# Editing a minibinder against a bacterial anti-sigma factor antagonist

The target is a bacterial anti-sigma factor antagonist.

Target sequence: MNITSTLCNELAVVALEGDVDLRCSPALRKELLERTFERRDIVVDLSGVGYIDSSGIAGLVEAYQGARDNGTRFLLAAPSEPVLRVLRLARLDRVFTIVDSVEPLAAASPGEPLS

Starting binder sequence: PSMYEIYEDLLEIGVETIKELDPKLAEIAERLLEEADRELEKNRNDPRKQYDIVMDLFKKLHEEYRRAHQ

Predicted complex (target, then binder):
């Protein structure tokens, strides 16, 4: 799994490529926690993720909690159907803000709310 | 749902995943779930510890799967 993190108009875009499982979940956790410590709005770009297990989901939940504690935004972008299925099993499809793609968020004018 | 409820659901999903992969592990997976549920209840107001409990269960399940398939 590869993680690419970029900053776009104060939005931290964390793009994932490959499968997210127990082997790579610590790296994902570290990346996301660093963004929450910086008090950034975060979008996790899931367009390159074909599979995610419970350990990956737990990392997303922890980051969501951190953003909630900060009062910052935490979004998931472009989850595949298999990934959506896992989120639904965990009842997280109604917890996370899920959007179709990163591009509208990255193109937003400075100061425009993410919600 | 509350953060506690979310983590509780994740424990269950992790166990169901292992049982689907190898039904012979169902008894030990259920035992590990019961232990993790008890630890989660003890830490109802500590989401950071709740995360650690969930990840500990996943590691134990993974170890049991590896031993069965070495």
């Amino acid at each position: 799994m590869n993680i690419t993190s970029t900053l776009c108009n104060e939005l931290a875009v964390v793009a994932l490529e490959g499968d997210v499982d127990l082997r790579c979940s610590p790296a994902l956790r570290k990346e996301l926690l660093e963004r929450t410590f910086e008090r950034r709005d975060i979008v996790v770009d899931l367009s390159g993720v074909g599979y995610i297990d419970s350990s990956g989901i737990a990392g997303l939940v922890e980051a969501y909690q951190g953003a909630r504690d900060n009062g910052t935004r935490f979004l998931l972008a472009a989850p595949s159907e298999p990934v959506l299925r896992v989120l639904r099993l965990a009842r997280l499809d109604r917890v996370f803000t899920i959007v179709d793609s990163v591009e509208p968020l990255a193109a937003a004018s400075p100061g425009e709310p993410l919600s | 749902p509350s953060m506690y409820e979310i983590y509780e659901d994740l424990l269950e999903i992790g166990v169901e995943t292992i049982k689907e992969l190898d039904p012979k592990l169902a008894e030990i997976a259920e035992r590990l779930l019961e232990e993790a549920d008890r630890e989660l209840e003890k830490n109802r107001n500590d989401p950071r510890k709740q995360y650690d409990i969930v990840m500990d269960l996943f590691k134990k399940l993974h170890e049991e799967y590896r031993r069965a398939h070495q």

Every structure and outcome here is a computed prediction, and none has been measured in an experiment.

## Trial 1: Y51W

The running best is initially the starting design, whose Tyr51, in helix 3, rests against target Arg29, Ala58 and Glu62. As a variant of the running best, Y51W is predicted to be a far weaker binder. No reliable bound arrangement emerges, possibly because the larger indole ring does not fit the space tyrosine fills. Tyr51 stays.

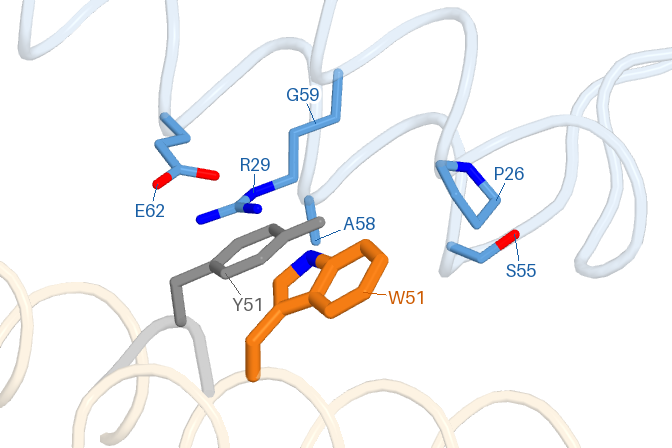
Y51W (old side chain gray, new orange) among target Pro26, Arg29, Ser55, Ala58, Gly59 and Glu62 (blue). Dashes in these pictures mark polar contacts in a single prediction; the description keeps to bonds found in a majority of the models.

## Trial 2: L10S

Binder Leu10, in helix 1, lies against target Ile57 and Ala58. For L10S, the computed verdict is strongly destabilizing for binding, and the edit is dropped. The binder's placement becomes uncertain. Small, polar serine probably cannot cover this nonpolar patch as leucine does.

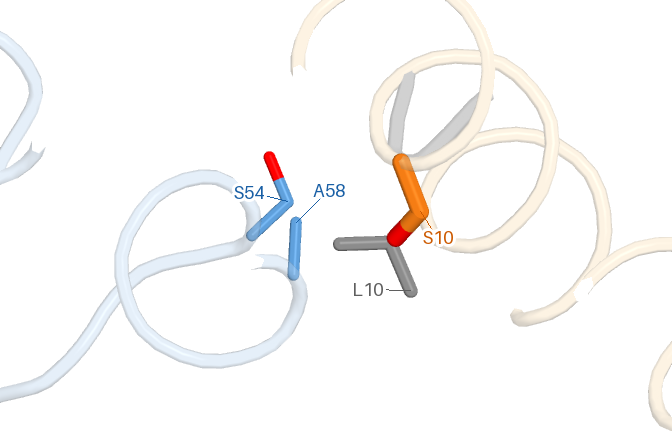
L10S near target Ser54 and Ala58, with the old binder overlaid on the new pose.

## Trial 3: L10M

L10M puts a flexible, nonpolar chain where binder Leu10 meets target Ile57 and Ala58. Under this edit, the predicted affinity moves downward, so leucine remains. Again no dependable pose forms. Hydrophobicity alone seems insufficient, and leucine's branched shape may matter too.

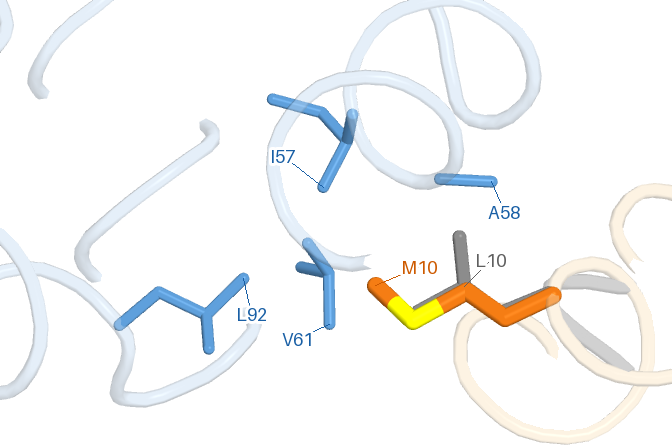
L10M near target Ile57, Ala58, Val61 and Leu92, with the old binder overlaid on the new pose.

## Trial 4: E20K

E20K reverses the charge of binder Glu20, a helix 1 residue with no lasting contact with the target. The variant is a weaker predicted binder than the running best and is set aside. Lysine makes no lasting contact either, so direct interactions do not explain the loss.

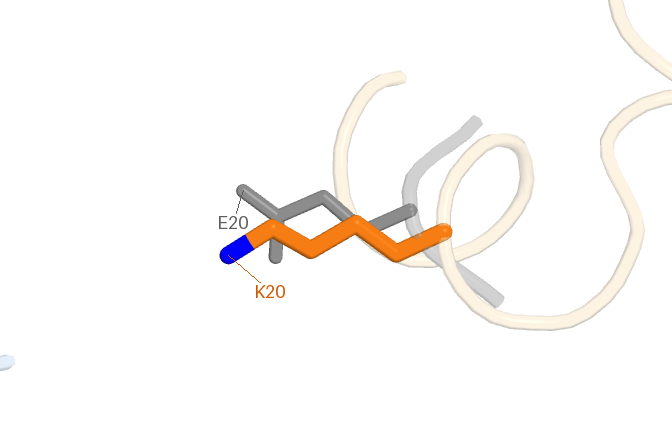
E20K, with no target residue near enough to draw.

## Trial 5: H62D

Binder His62, in helix 3, touches target Leu22. The predicted verdict on H62D is roughly neutral for binding, and the running best is unchanged. Aspartate still touches Leu22. Elsewhere, binder Leu10 gains contact with target Ser54, while binder Arg66 comes near the similarly charged target Arg23. The added packing and repulsion may offset each other.

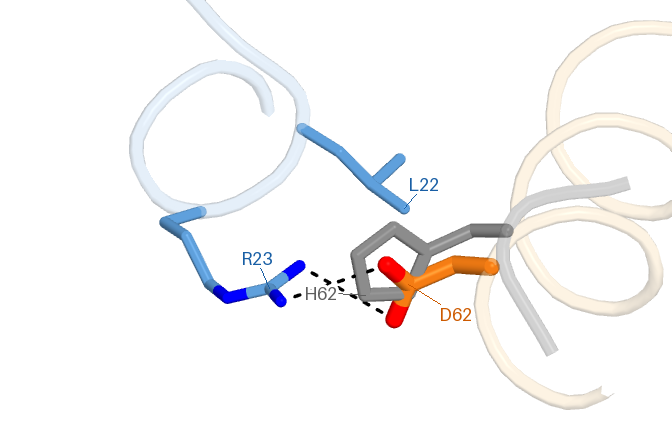
H62D beside target Leu22 and Arg23.

## Trial 6: P1M

Pro1, at the binder's N-terminus, leans on Val95 in a target loop. Under P1M, the modelled affinity falls, and proline is retained. Methionine contacts target Arg91 instead, suggesting that the compact ring suits Val95 better than a long, mobile chain does.

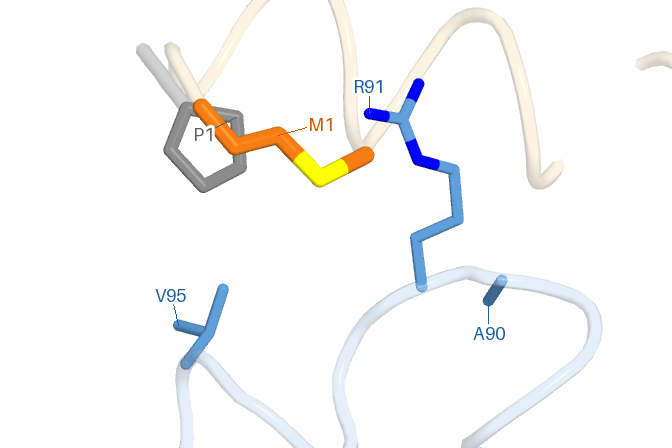
P1M with target Ala90, Arg91 and Val95.

## Trial 7: P47S

Binder Pro47, early in helix 3, sits against target Gln65. The P47S variant is expected to bind more weakly than the running best and is not kept. Serine hydrogen-bonds to Gln65, but a bond that competes with water may not repay the loss of proline's rigidity.

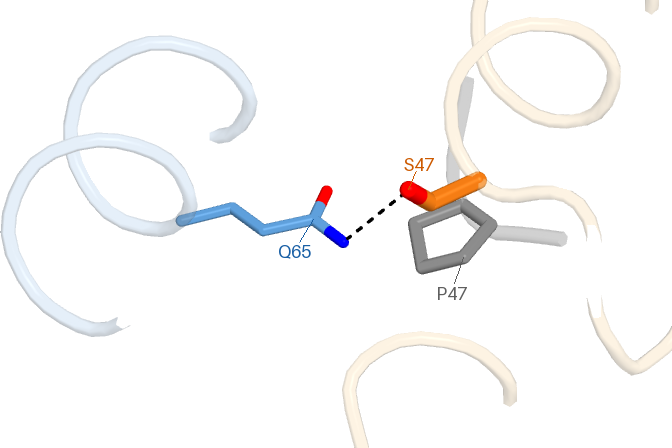
P47S next to target Gln65.

## Trial 8: P1D

P1D replaces the binder proline that touches target Val95 with a charged residue. The change is computed to be severely destabilizing for binding and is discarded. The variant has no trustworthy pose. Losing the ring may again be costly, and a carboxylate is a poor partner for valine.

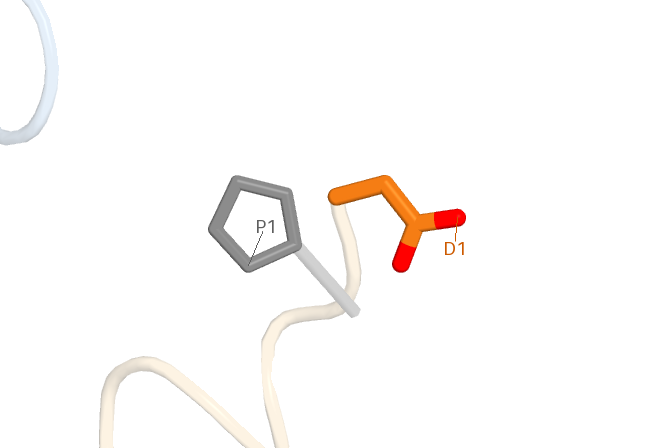
P1D, with the old binder overlaid on the new pose and no target residue close enough to show.

## Trial 9: I6E

Binder Ile6, in helix 1, nestles among target Val61, Leu92 and Val95. Under I6E, the predicted affinity drops steeply, so isoleucine stays. The binder can no longer be placed with confidence, probably because burying a charge in this hydrophobic cluster strips away its water without supplying a polar partner.

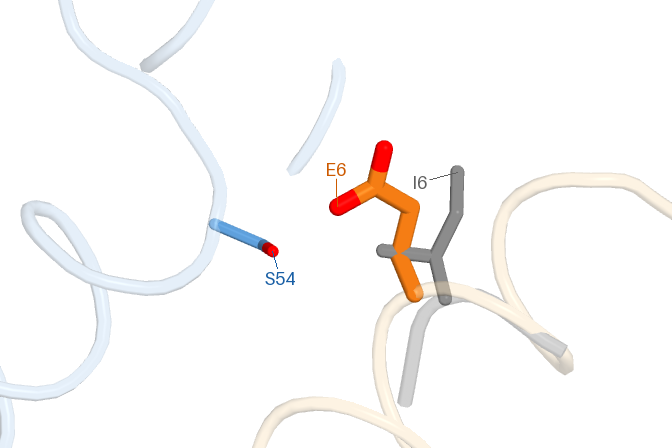
I6E near target Ser54, with the old binder overlaid on the new pose.

## Trial 10: P47D

P47D replaces binder Pro47, the neighbour of target Gln65, with aspartate. As a variant of the running best, it is a weaker predicted binder and is left behind. Aspartate both touches and hydrogen-bonds to Gln65, and binder Tyr51 gains a hydrogen bond to target Arg29. As with serine, extra polar bonds apparently cannot replace proline's hold on the backbone.

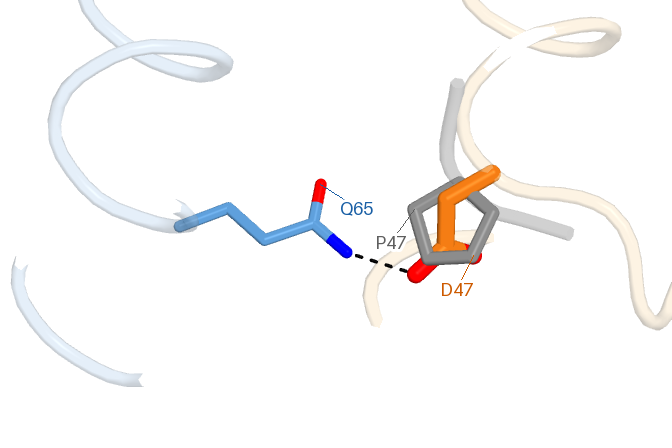
P47D next to target Gln65.

## Trial 11: T17E

Binder Thr17, in helix 1, has no persistent contact with the target. For T17E, the computed verdict is strongly stabilizing for binding, and this variant becomes the running best.

The longer glutamate reaches target Asp53 and Ser54, hydrogen-bonding to both the side chain and the backbone of Ser54. A carboxylate is a good hydrogen-bond acceptor, and these bonds likely outweigh the repulsion from the negatively charged Asp53 nearby.

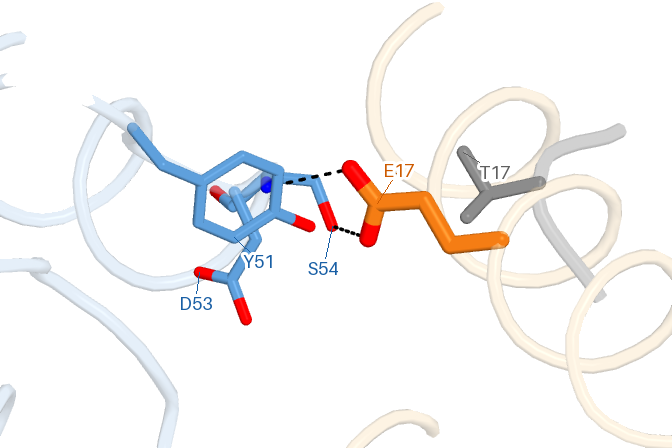
T17E with the target's Tyr51, Asp53 and Ser54.

## Trial 12: E16A

The adjacent binder residue, Glu16, does not steadily engage the target. Under E16A, the predicted affinity hardly moves, and the edit is not carried forward. Alanine also stays out of the interface, which suggests that this side chain matters little for binding.

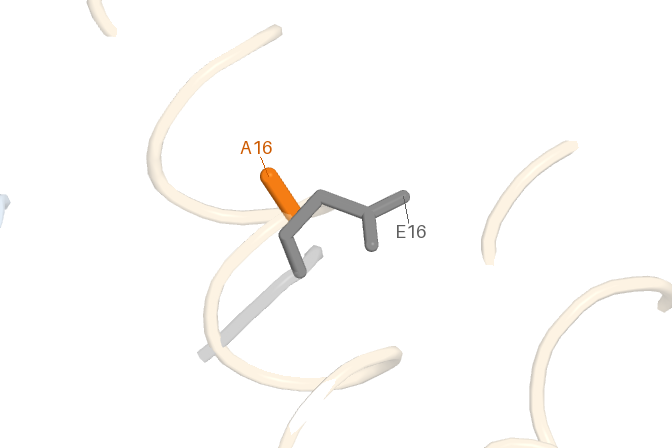
E16A, with no target residue within drawing distance.

## Trial 13: Y7F

Y7F removes the hydroxyl from binder Tyr7, which touches target Val61 from helix 1. The variant is modelled as a weaker binder than the running best, so tyrosine remains. Phenylalanine keeps Val61 and adds target Ala58, so lost packing is not the evident cause. The hydroxyl may suit the polar surroundings of target Glu62 and Gln65.

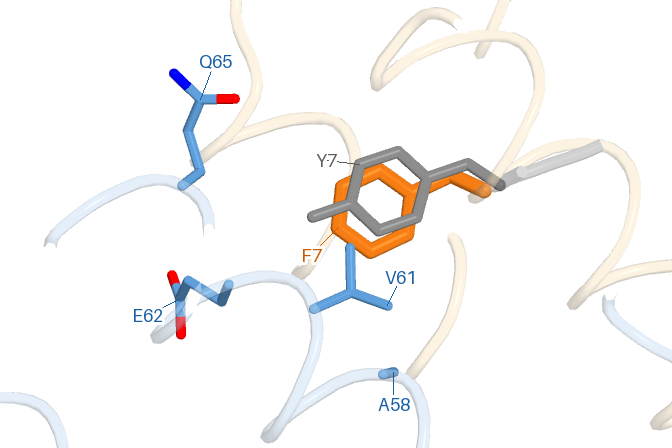
Y7F among target Ala58, Val61, Glu62 and Gln65.

## Trial 14: D9W

Binder Asp9, in helix 1, forms a salt bridge with target Arg91. The predicted verdict on D9W is destabilizing for binding, and the edit is dropped. Tryptophan lies against target Ala90 and Arg91, but the salt bridge disappears and binder Ile13 loses touch with target Leu89. The added bulk seems a poor trade for the charge pair.

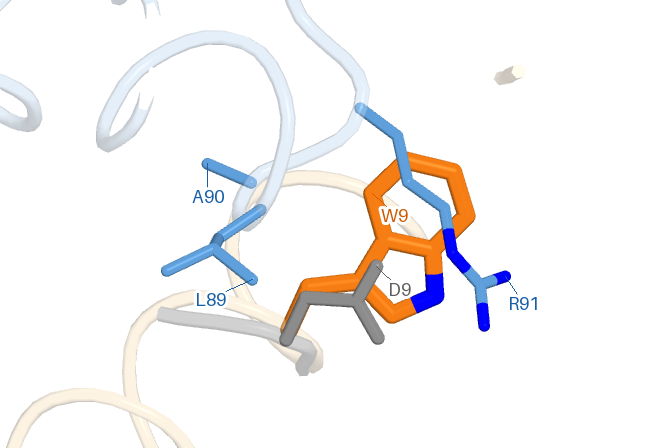
D9W beside target Leu89, Ala90 and Arg91.

## Trial 15: E20H

E20H replaces binder Glu20, which still has no regular partner on the target. Under this edit, the computed affinity stays about level, and the running best stands. Histidine finds no partner either. Since it is mostly uncharged, the earlier loss with lysine may reflect added positive charge, although that trial used a different background.

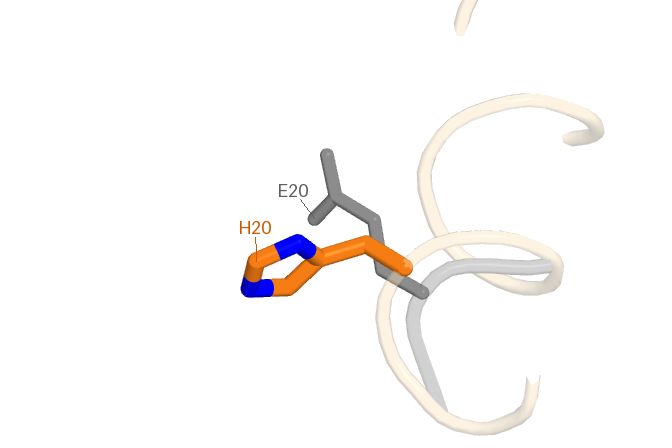
E20H, with no target residue close enough to appear.

## Trial 16: I13V

I13V shortens binder Ile13, which contacts target Leu89 and Ala90 from helix 1. The variant is predicted to be a stronger binder and becomes the running best, carrying T17E with it. Valine keeps Ala90 and touches target Ser54 in place of Leu89. The smaller side chain may let the helix settle more comfortably near Ser54, where binder Glu17 is anchored.

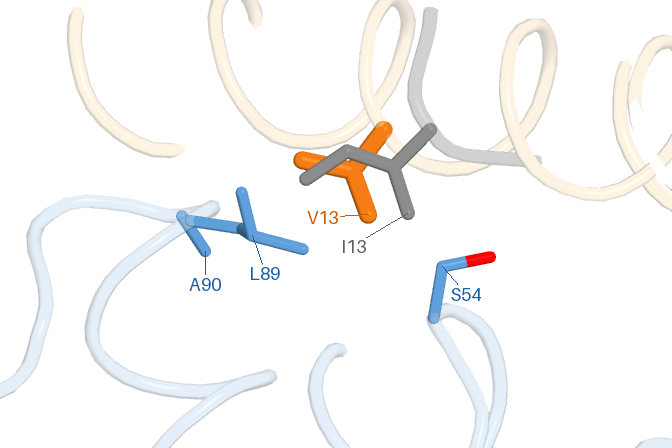
I13V with target Ser54, Leu89 and Ala90.

## Trial 17: H62D

H62D again replaces the binder histidine that touches target Leu22, now alongside T17E and I13V. The computed verdict is stabilizing for binding, and the edit joins the running best.

Aspartate maintains the Leu22 contact. Binder Met3 gains contact with target Arg68 and binder Tyr7 hydrogen-bonds to target Gln65, while binder Met55 parts from target Ser55. These scattered changes suggest a subtle reseating of the binder. The same edit is neutral in trial 5, so its value appears to depend on the rest of the sequence.

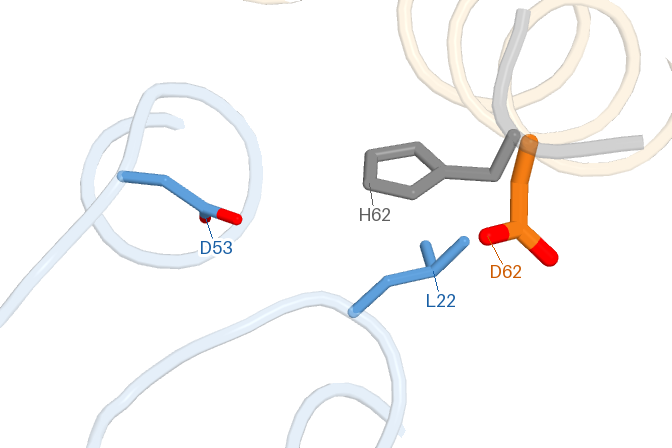
H62D beside target Leu22 and Asp53.

## Trial 18: L10F

In the running best, binder Leu10 fits against target Ile57, Ala58 and Val61. Under L10F, the predicted affinity moves sharply downward, and leucine is kept.

Phenylalanine touches target Ser54, Ile57 and Ala58. Binder Pro1, Met3 and Ile6 lose their respective contacts with target Val95, Arg68 and Leu92. Binder Met55 regains target Ser55, but binder Arg48 approaches the like charge of target Arg29. The bulky ring plausibly levers the start of helix 1 away from the target.

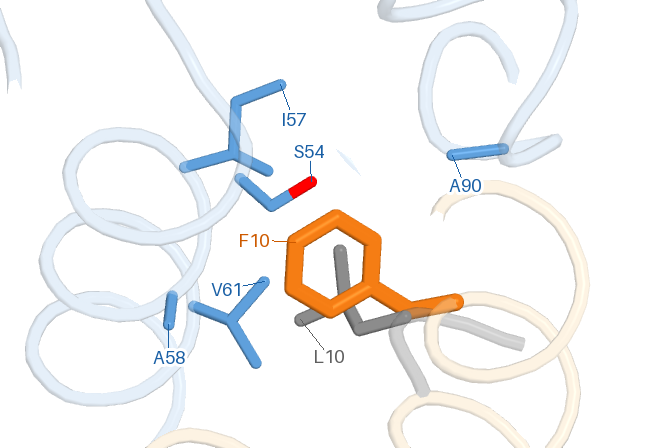
L10F among target Ser54, Ile57, Ala58, Val61 and Ala90.

## Trial 19: Y51N

Y51N puts a short amide where binder Tyr51 spans target Arg29, Ala58 and Glu62. As a variant of the running best, it is expected to bind far more weakly and is not adopted. The binder takes a different pose, with its Asn51 touching target Asp53 and hydrogen-bonding to Asp53 and Ser54, including the serine's backbone. Together with Y51W, this suggests that the original pose depends on a ring of tyrosine's size.

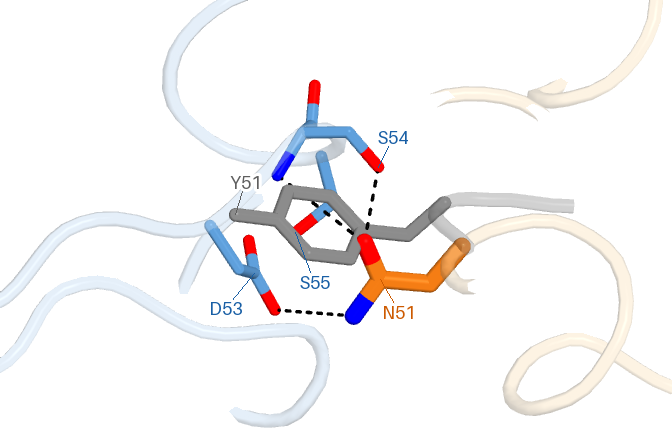
Y51N near target Asp53, Ser54 and Ser55, with the old binder overlaid on the new pose.

## The final design and what the target wants

The best design in the series carries I13V, T17E and H62D. It is predicted to bind far better than the start, with a confidently modelled interface.

Final binder sequence: PSMYEIYEDLLEVGVEEIKELDPKLAEIAERLLEEADRELEKNRNDPRKQYDIVMDLFKKLDEEYRRAHQ

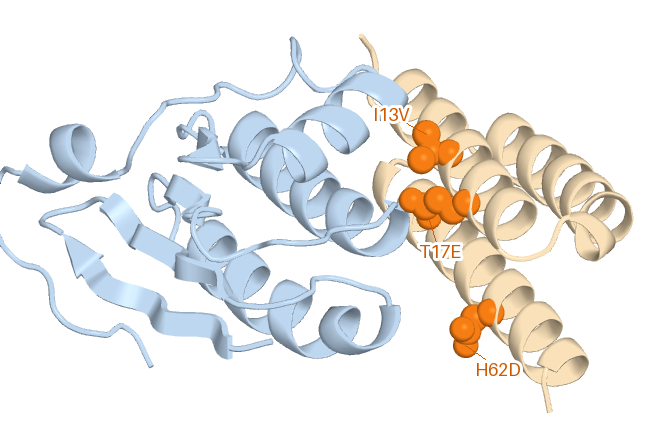
The final complex, with the target pale blue, the binder pale orange and the side chains that differ from the start as orange spheres.

The predictions favor closely fitted nonpolar side chains along binder helix 1: Ile6 against target Val61 and Leu92, Leu10 against target Ile57, Ala58 and Val61, and a small Val13 against target Ser54 and Ala90. On helix 3, they favor Tyr51 across target Arg29, Ala58 and Glu62. Binder Met3, Phe58 and Lys59 add packing and Arg48 pairs with target Asp69, though no trial edits these positions.

Around this core, the largest predicted gain comes from binder Glu17 hydrogen-bonding to target Ser54. The predictions also prefer binder Tyr7 with its hydroxyl near target Gln65, binder Asp9 over tryptophan beside target Arg91, and prolines at binder positions 1 and 47. Binder Asp62, beside target Leu22, helps once Val13 and Glu17 are present.

They disfavor a negative charge at binder position 6, a change of size or shape at 10 or 51, and lysine at 20. They also caution against trading a well-fitted ring for new hydrogen bonds, as at binder positions 47 and 51.